The antibody Fv covered a mixed surface on a DUF3145 domain-containing protein from Actinomycetes: a face of β-strands, the loops around it and a neighbouring helical region rich in charged residues. All structures and changes in binding described here were computed, and none was measured.

Target sequence: MQRRSTQGVVFVHACPKALCQHVDWALERVIGAPVSLSWAEQPAQHGAYRAEVAWTGATGTGAKLVAALKAWPMLRFEVTEEPSQGSDGERMMYVPGHGVFRAPMSANGDLMVSEQQLRHLAATSGSGESFRHGLDALLGAAWDDDLEVYRHAGDGAPISWLHQVV

Starting Fv: VH: EVQLVQSGAEVKKPGESLKISCKGSGYTFTDSWIGWVRQMPGKGLEWMGVIYPKYSPTRYSPSFQGQVTISADKSISTAYLQWSSLKASDTAMYYCARTRLRRSSYFYPFQFDVWGKGTTVTVSS VL: QSVLTQPPSASGTPGQRVTISCSGSSSNINIIFVYWYQQLPGTAPKLFIYRNNKRASGVPDRFSGSKSGTSASLAISGLRSEDEADYYCAALLSNPTILVFGTGTKVTVL

Predicted structure:
Amino acid sequence: MQRRSTQGVVFVHACPKALCQHVDWALERVIGAPVSLSWAEQPAQHGAYRAEVAWTGATGTGAKLVAALKAWPMLRFEVTEEPSQGSDGERMMYVPGHGVFRAPMSANGDLMVSEQQLRHLAATSGSGESFRHGLDALLGAAWDDDLEVYRHAGDGAPISWLHQVV
Amino acid sequence: EVQLVQSGAEVKKPGESLKISCKGSGYTFTDSWIGWVRQMPGKGLEWMGVIYPKYSPTRYSPSFQGQVTISADKSISTAYLQWSSLKASDTAMYYCARTRLRRSSYFYPFQFDVWGKGTTVTVSS
Amino acid sequence: QSVLTQPPSASGTPGQRVTISCSGSSSNINIIFVYWYQQLPGTAPKLFIYRNNKRASGVPDRFSGSKSGTSASLAISGLRSEDEADYYCAALLSNPTILVFGTGTKVTVL
Repeated sequence: MQRRSTQGVVFVHACPKALCQHVDWALERVIGAPVSLSWAEQPAQHGAYRAEVAWTGATGTGAKLVAALKAWPMLRFEVTEEPSQGSDGERMMYVPGHGVFRAPMSANGDLMVSEQQLRHLAATSGSGESFRHGLDALLGAAWDDDLEVYRHAGDGAPISWLHQVV
Repeated sequence: EVQLVQSGAEVKKPGESLKISCKGSGYTFTDSWIGWVRQMPGKGLEWMGVIYPKYSPTRYSPSFQGQVTISADKSISTAYLQWSSLKASDTAMYYCARTRLRRSSYFYPFQFDVWGKGTTVTVSS
Repeated sequence: QSVLTQPPSASGTPGQRVTISCSGSSSNINIIFVYWYQQLPGTAPKLFIYRNNKRASGVPDRFSGSKSGTSASLAISGLRSEDEADYYCAALLSNPTILVFGTGTKVTVL
């Protein structure tokens, strides 16, 4: 069965130097085209490198990229897949200690939460605080909070203020 | 409804300082990047830089690094563009624009889906 | 400094197809995504195309974008008088991650 074509981005926030070439090969194997990322030092983590690449491929390639990269549990990375005909987009994040976050993504890039997920959350939450924690979990807050320092390291923000916002 | 409201037109002399503002409403201000774009009279658009108001990191275009200061006050949902010493060549229209970074991806901080109406700055002796 | 070059003008009669190119001035430009903005006279720019080929909300189907290597294209099929405007491409570059606007194209409907 022929899958619809789509596109997305892989952003590797933290990768040890020794793994950078192996990540290139893993991405190349999934994408089916040559990959040679421009790795740069990650200021948020000594000895780690970061890189990004836009990709094109069949629908479902985003999940395959995540599966390939999570074989290295020390990596920090994100993968997006744009919507295609008959399929929602997807936002995926991996952080050591939290594992994989996945959620459907609209054409505008908003995360989507189903009516059923919201009804379940409301039915199982005993307090407003419990509800807010559950909503944060559905939206991937723990992953975003971890990744923020990596995303913004080297963008003119001093490292000291990053520690204050955590 | 999402809006970016910019401060009014400015007429200045070379050497004066200036700080213009961009106030966001109708959305969570800290969930987006705010960018600044210059358009000189009769010319095209020039990206100046962006700020993420939640933590205040900035990215500047190489052409504007050291020439202006971008800042934000998230408590009043306002971003700023500031000159310490204006030049006649700073005469232009200045737009602020928003990109919804948090939900899309941090790879796409420059998808400007909402724009202010612009602030005209005239610098003449 | 990297520049995205567009033709200064393009024209057509109503119903025609007009194509606007957007290409990097250097062979080493690494483009992640291309965006297109329409600017009507006296107004702020409006996002029309994002991430190479997606239409923004409210943008007619006759507008389409594409990207191939270091170049991109905006096509307007079925040109209408209301399409008379300036059009700017913008590219998200990688390493460093910055935005560059194209030089702009004035579209005239004859």

Numbering runs sequentially along each chain. Antibody residues are labelled heavy or light, and unlabelled residues belong to the target. Each design was compared with the baseline, the best design up to that point.

## Design 1: heavy 107 and 108

Heavy F107E with heavy Y108E ranked worse. In CDR-H3, heavy Phe107 had packed against Phe11 and Glu78, while heavy Tyr108 grazed Thr80 and Glu82. The variant could not be placed reliably, but exchanging rings for acids beside target glutamates was probably unfavourable.

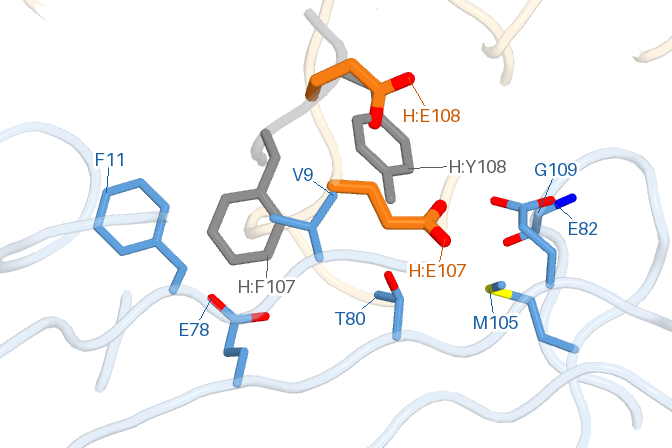
Heavy F107E and Y108E, overlaid on the earlier pose near Phe11, Glu78 and Glu82, with old side chains gray, new ones orange and target residues blue. Only one of the repeated predictions is pictured each time, with dashes for its possible hydrogen bonds; only those that persist from model to model count as bonds in the text.

## Design 2: heavy 52 and light 32

Heavy Y52F and light I32F together were predicted to destabilize the complex. Heavy Tyr52 had only brushed Glu148 and His152, whereas light Ile32 lay against Val9 and Glu52. A ring may have fitted poorly there, although the uncertain pose left the cause open.

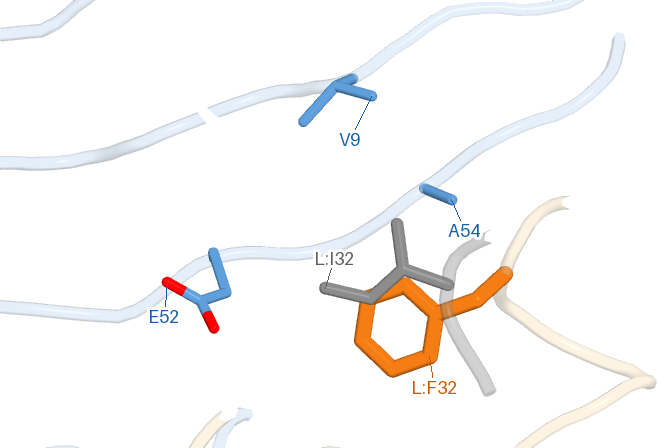
Light I32F beside Val9, Glu52 and Ala54.

## Design 3: heavy 59 and 108

With heavy R59Y and heavy Y108W, predicted affinity fell. Heavy Arg59 in CDR-H2 had formed a salt bridge with Asp155, which tyrosine cannot do, and tryptophan added bulk where heavy Tyr108 had made little contact. No dependable pose emerged to show which mattered.

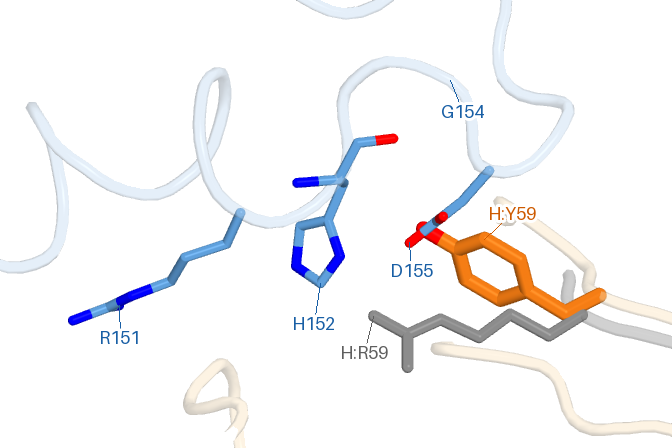
Heavy R59Y, overlaid on the earlier pose near His152 and Asp155.

## Design 4: heavy 106 and light 33

Heavy Y106N plus light F33L weakened the modelled interaction. Heavy Tyr106 had hydrogen-bonded to Glu148 and rested against Arg151 and His152, and light Phe33 had covered Val9. Both replacements were smaller, suggesting lost packing, but the new arrangement was unresolved.

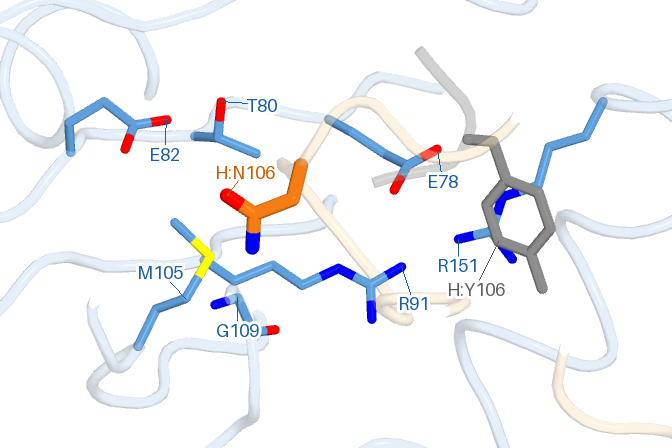
Heavy Y106N, overlaid on the earlier pose, with Glu78, Arg91 and Arg151.

## Design 5: heavy 55 and 104

The pairing of heavy Y55F and heavy S104K was expected to hurt. Heavy Tyr55 had packed against Glu148, Trp161 and Val165, and heavy Ser104 had skimmed Arg91 and the loop around Asn108. The pose was doubtful, and either the missing hydroxyl or a long cation near Arg91 could have contributed.

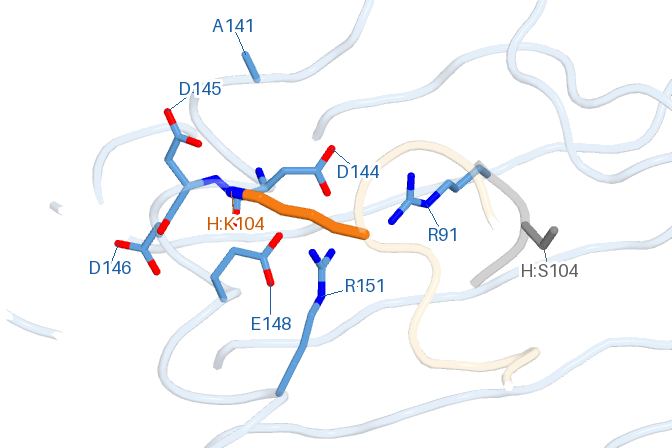
Heavy S104K, overlaid on the earlier pose near Arg91, Asp144 and Glu148.

## Design 6: heavy 103 and light 33

Heavy R103H combined with light F33L ranked worse. Heavy Arg103 had made only glancing contact with Arg91, Gly109 and Leu139, and light Phe33 again lost the ring that had covered Val9. Without a credible pose, the contacts could not separate the two effects.

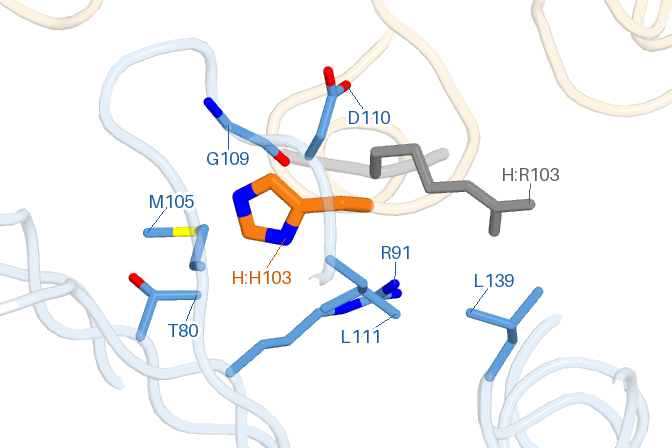
Heavy R103H near Arg91, Gly109 and Leu139.

## Design 7: heavy 55 and 57

Predicted affinity dropped with heavy Y55F and heavy P57K. Heavy Pro57 had sat against His152 and Ala157, next to the contact of heavy Tyr55 with Trp161. Long, charged lysine may have suited this compact site poorly, though the variant's placement was uncertain and the lost hydroxyl could also have mattered.

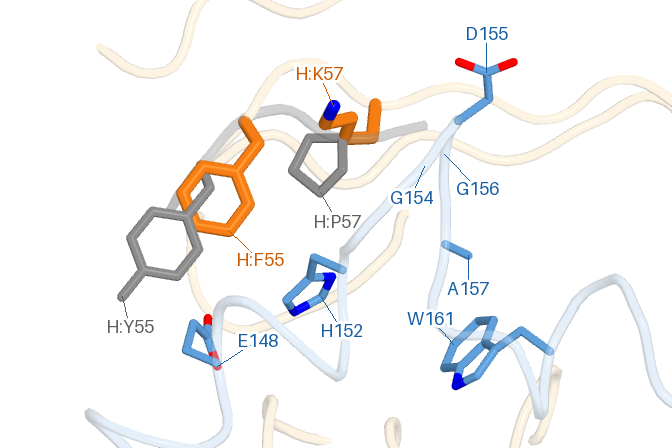
Heavy P57K and Y55F near His152, Ala157 and Trp161.

## Design 8: heavy 59 and 106

Heavy R59F and heavy Y106S were predicted to destabilize the complex. They removed the charge that had paired with Asp155 and the ring that had lain along Glu148, Arg151 and His152. The helical region plausibly lost support, but no trustworthy pose confirmed this.

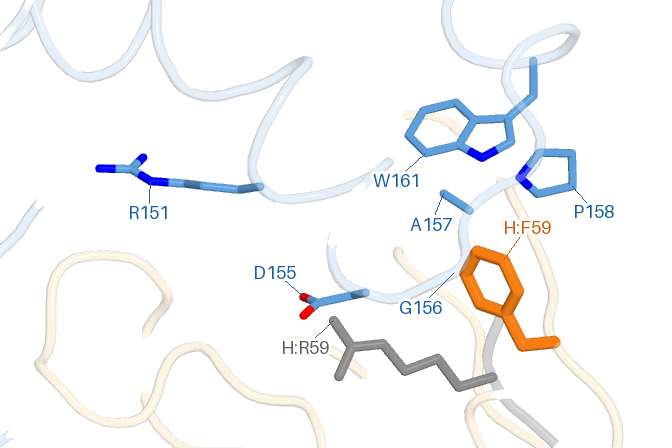
Heavy R59F near Arg151, Asp155 and Trp161.

## Design 9: heavy 106

Heavy Y106R alone left predicted affinity about unchanged. Arginine kept the packing on Glu148 and replaced the hydrogen bond with a salt bridge, but brought its charge close to Arg151, so attraction and repulsion may have cancelled. Elsewhere, heavy Arg102 gained contact with Asn108 and Gly109, and heavy Pro57 left His152. The starting design remained the baseline.

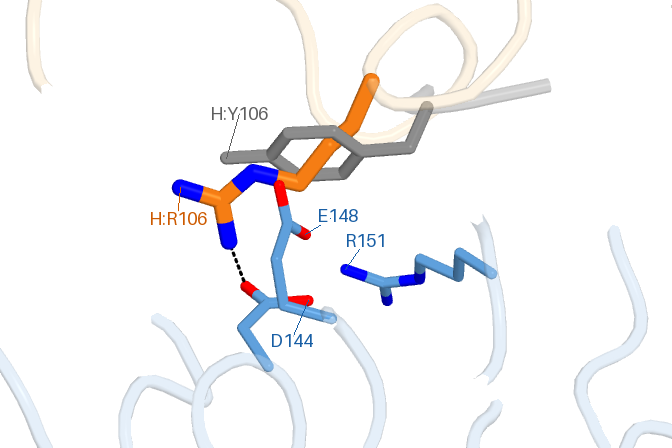
Heavy Y106R near Asp144, Glu148 and Arg151, with the old binder overlaid on the new pose.

## Design 10: heavy 59 and light 54

The modelled interaction became weaker with heavy R59Y and light K54H. Heavy Arg59 had paired with Asp155, and light Lys54 in CDR-L2 had packed against Glu82. Both changes reduced positive charge beside an acid, but the pose was too uncertain to implicate either.

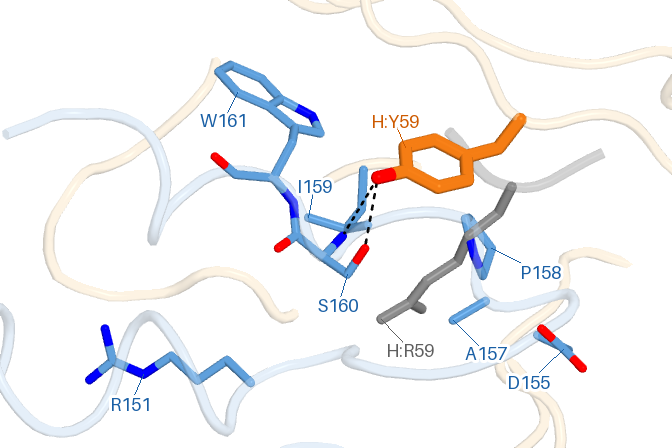
Heavy R59Y near Arg151, Asp155 and Trp161.

## Design 11: light 97

Light T97R ranked better and became the baseline. Threonine in CDR-L3 had scarcely reached Glu52, whereas arginine formed a salt bridge with it and packed against Phe11. Its length and charge appeared to suit an acid lying beside an aromatic ring. Heavy Arg102 also gained contact with Asp110, and Asp155 exchanged a backbone hydrogen bond with heavy Thr58 for a hydrogen bond with heavy Tyr106.

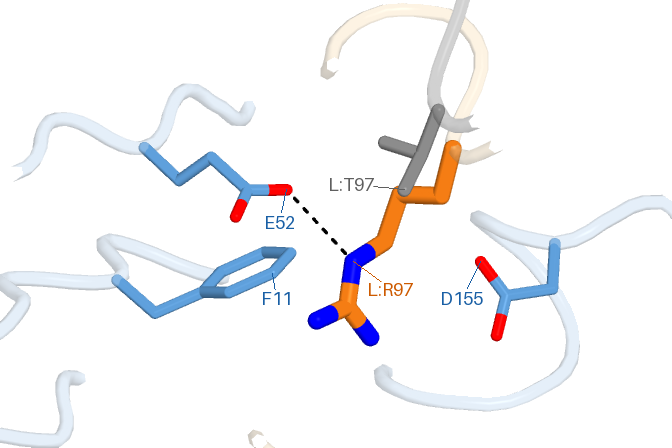
Light T97R with Phe11, Glu52 and Asp155.

## Design 12: heavy 57 and light 54

Heavy P57V with light K54H was predicted to stabilize the complex, and both were carried forward. In this baseline, heavy Pro57 had touched Ala157 and Trp161; valine packed against Asp155 and Ala157. Light His54 stayed against Glu82, with a hydrogen bond replacing lysine's salt bridge. New hydrogen bonds also linked heavy Arg59 to the Gly154 backbone and light Asn53 to Gln7. Compact valine may have fitted the loop well, but neither change was tested alone.

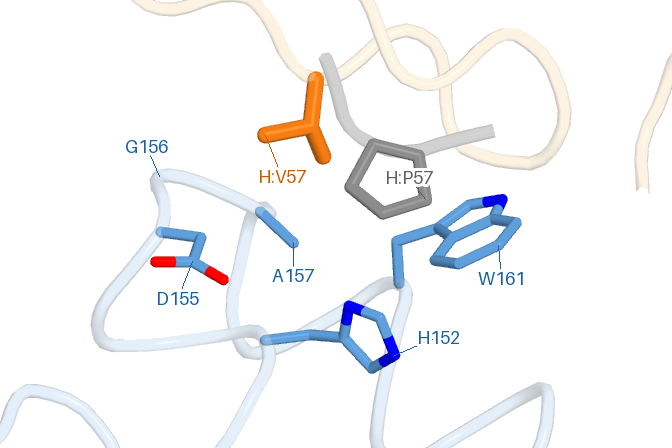
Heavy P57V near Asp155, Ala157 and Trp161.

## Design 13: heavy 103

Heavy R103D lowered predicted affinity. By this stage heavy Arg103 formed a salt bridge with Asp145 and backbone-mediated hydrogen bonds with Arg91 and Asp144, despite lying near Arg151. Aspartate held no stable contact, and heavy Arg59 lost its bond to Gly154. A short acid was probably a poor partner for this acidic stretch of helix.

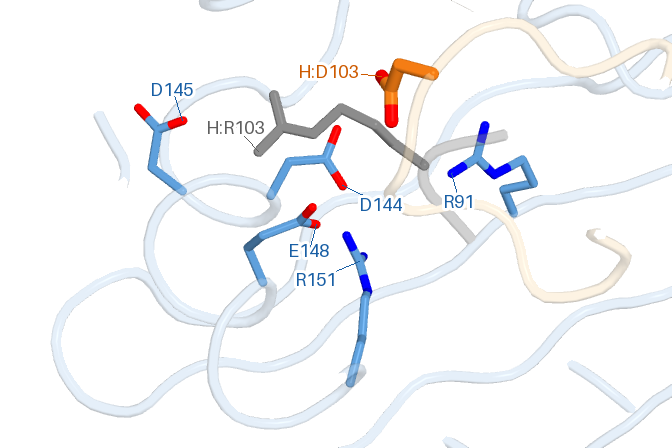
Heavy R103D near Arg91, Asp144 and Asp145.

## Design 14: heavy 103 and light 32

Heavy R103E with light I32M ranked about the same, and neither was kept. Glutamate likewise gave up arginine's contacts, while methionine retained Glu52 and traded Val53 for Val9. Heavy Arg100 gained packing on Asn108 and heavy Phe107 on Arg91, as heavy Tyr52 and heavy Arg59 lost contacts. Methionine or these shifts may have compensated, but the contacts did not settle why this design fared differently from the aspartate variant.

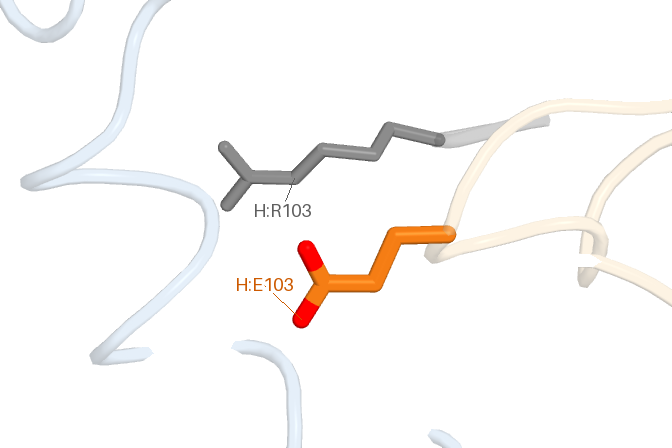
Heavy R103E, with the old binder overlaid on the new pose and no target residue near enough to draw.

## Design 15: heavy 107 and light 54

With heavy F107L and light H54R, the modelled interaction grew stronger, and both were kept. Heavy Phe107 had no persistent contact in this baseline, whereas leucine packed against Val9, Phe11, Glu78 and Thr80, perhaps fitting the strands more easily than a rigid ring. Light Arg54 restored the salt bridge to Glu82 and hydrogen-bonded to the Pro83 backbone. Heavy Tyr55 gained packing on Leu162 and heavy Tyr108 on Thr80, although heavy Arg59 lost its Asp155 salt bridge and Gly154 bond. The credit could not be divided between the changes.

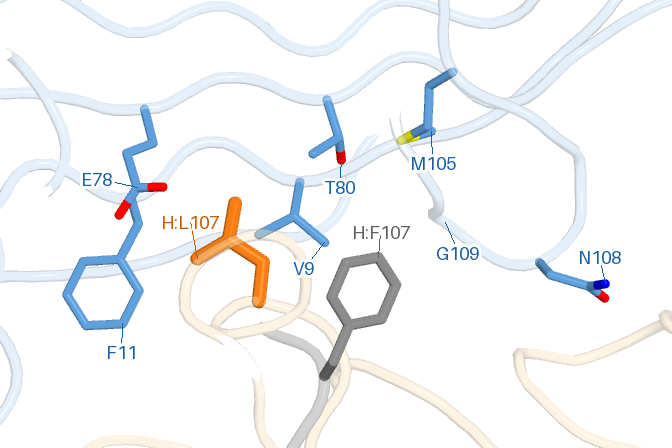
Heavy F107L against Val9, Phe11, Glu78 and Thr80.

## What the predictions favored

The best design carried heavy P57V, heavy F107L, light K54R and light T97R. It ranked far better than the start, and its interface was predicted with confidence.

Final Fv: VH: EVQLVQSGAEVKKPGESLKISCKGSGYTFTDSWIGWVRQMPGKGLEWMGVIYPKYSVTRYSPSFQGQVTISADKSISTAYLQWSSLKASDTAMYYCARTRLRRSSYLYPFQFDVWGKGTTVTVSS VL: QSVLTQPPSASGTPGQRVTISCSGSSSNINIIFVYWYQQLPGTAPKLFIYRNNRRASGVPDRFSGSKSGTSASLAISGLRSEDEADYYCAALLSNPRILVFGTGTKVTVL

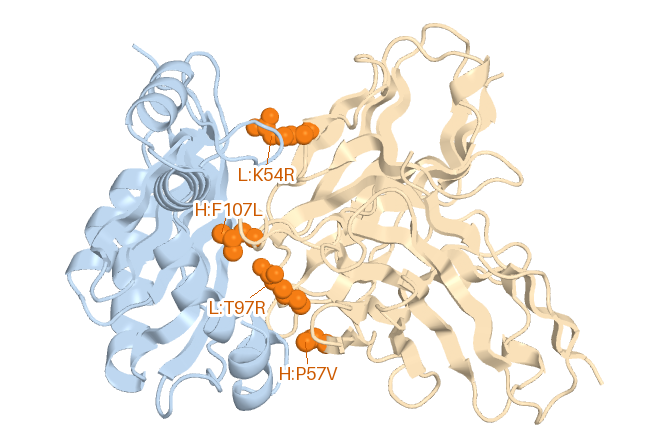
The final complex, with the target pale blue, the binder pale orange and changed side chains as orange spheres.

The predictions favored long cations at the target's exposed acids: light Arg97 at Glu52, the only gain from a single change, light Arg51 and light Arg54 at Glu82, heavy Arg102 at Asp110 and heavy Arg103 at Asp145. Nonpolar side chains suited Val9 and Phe11, with leucine at heavy 107 and phenylalanine at light 33, while compact valine at heavy 57 lay against Ala157. Tyrosines combined packing with hydrogen bonding at heavy 55, against Glu148 and Trp161, and at heavy 106, against Arg151 and Asp155, where arginine had earlier been tolerated.

Aspartate at heavy 103 was the clearest change to avoid. Acids at heavy 107 and 108, small residues at heavy 106, aromatics at heavy 59, phenylalanine at heavy 55 and leucine at light 33 also appeared disfavored, although that evidence came only from paired changes with uncertain poses.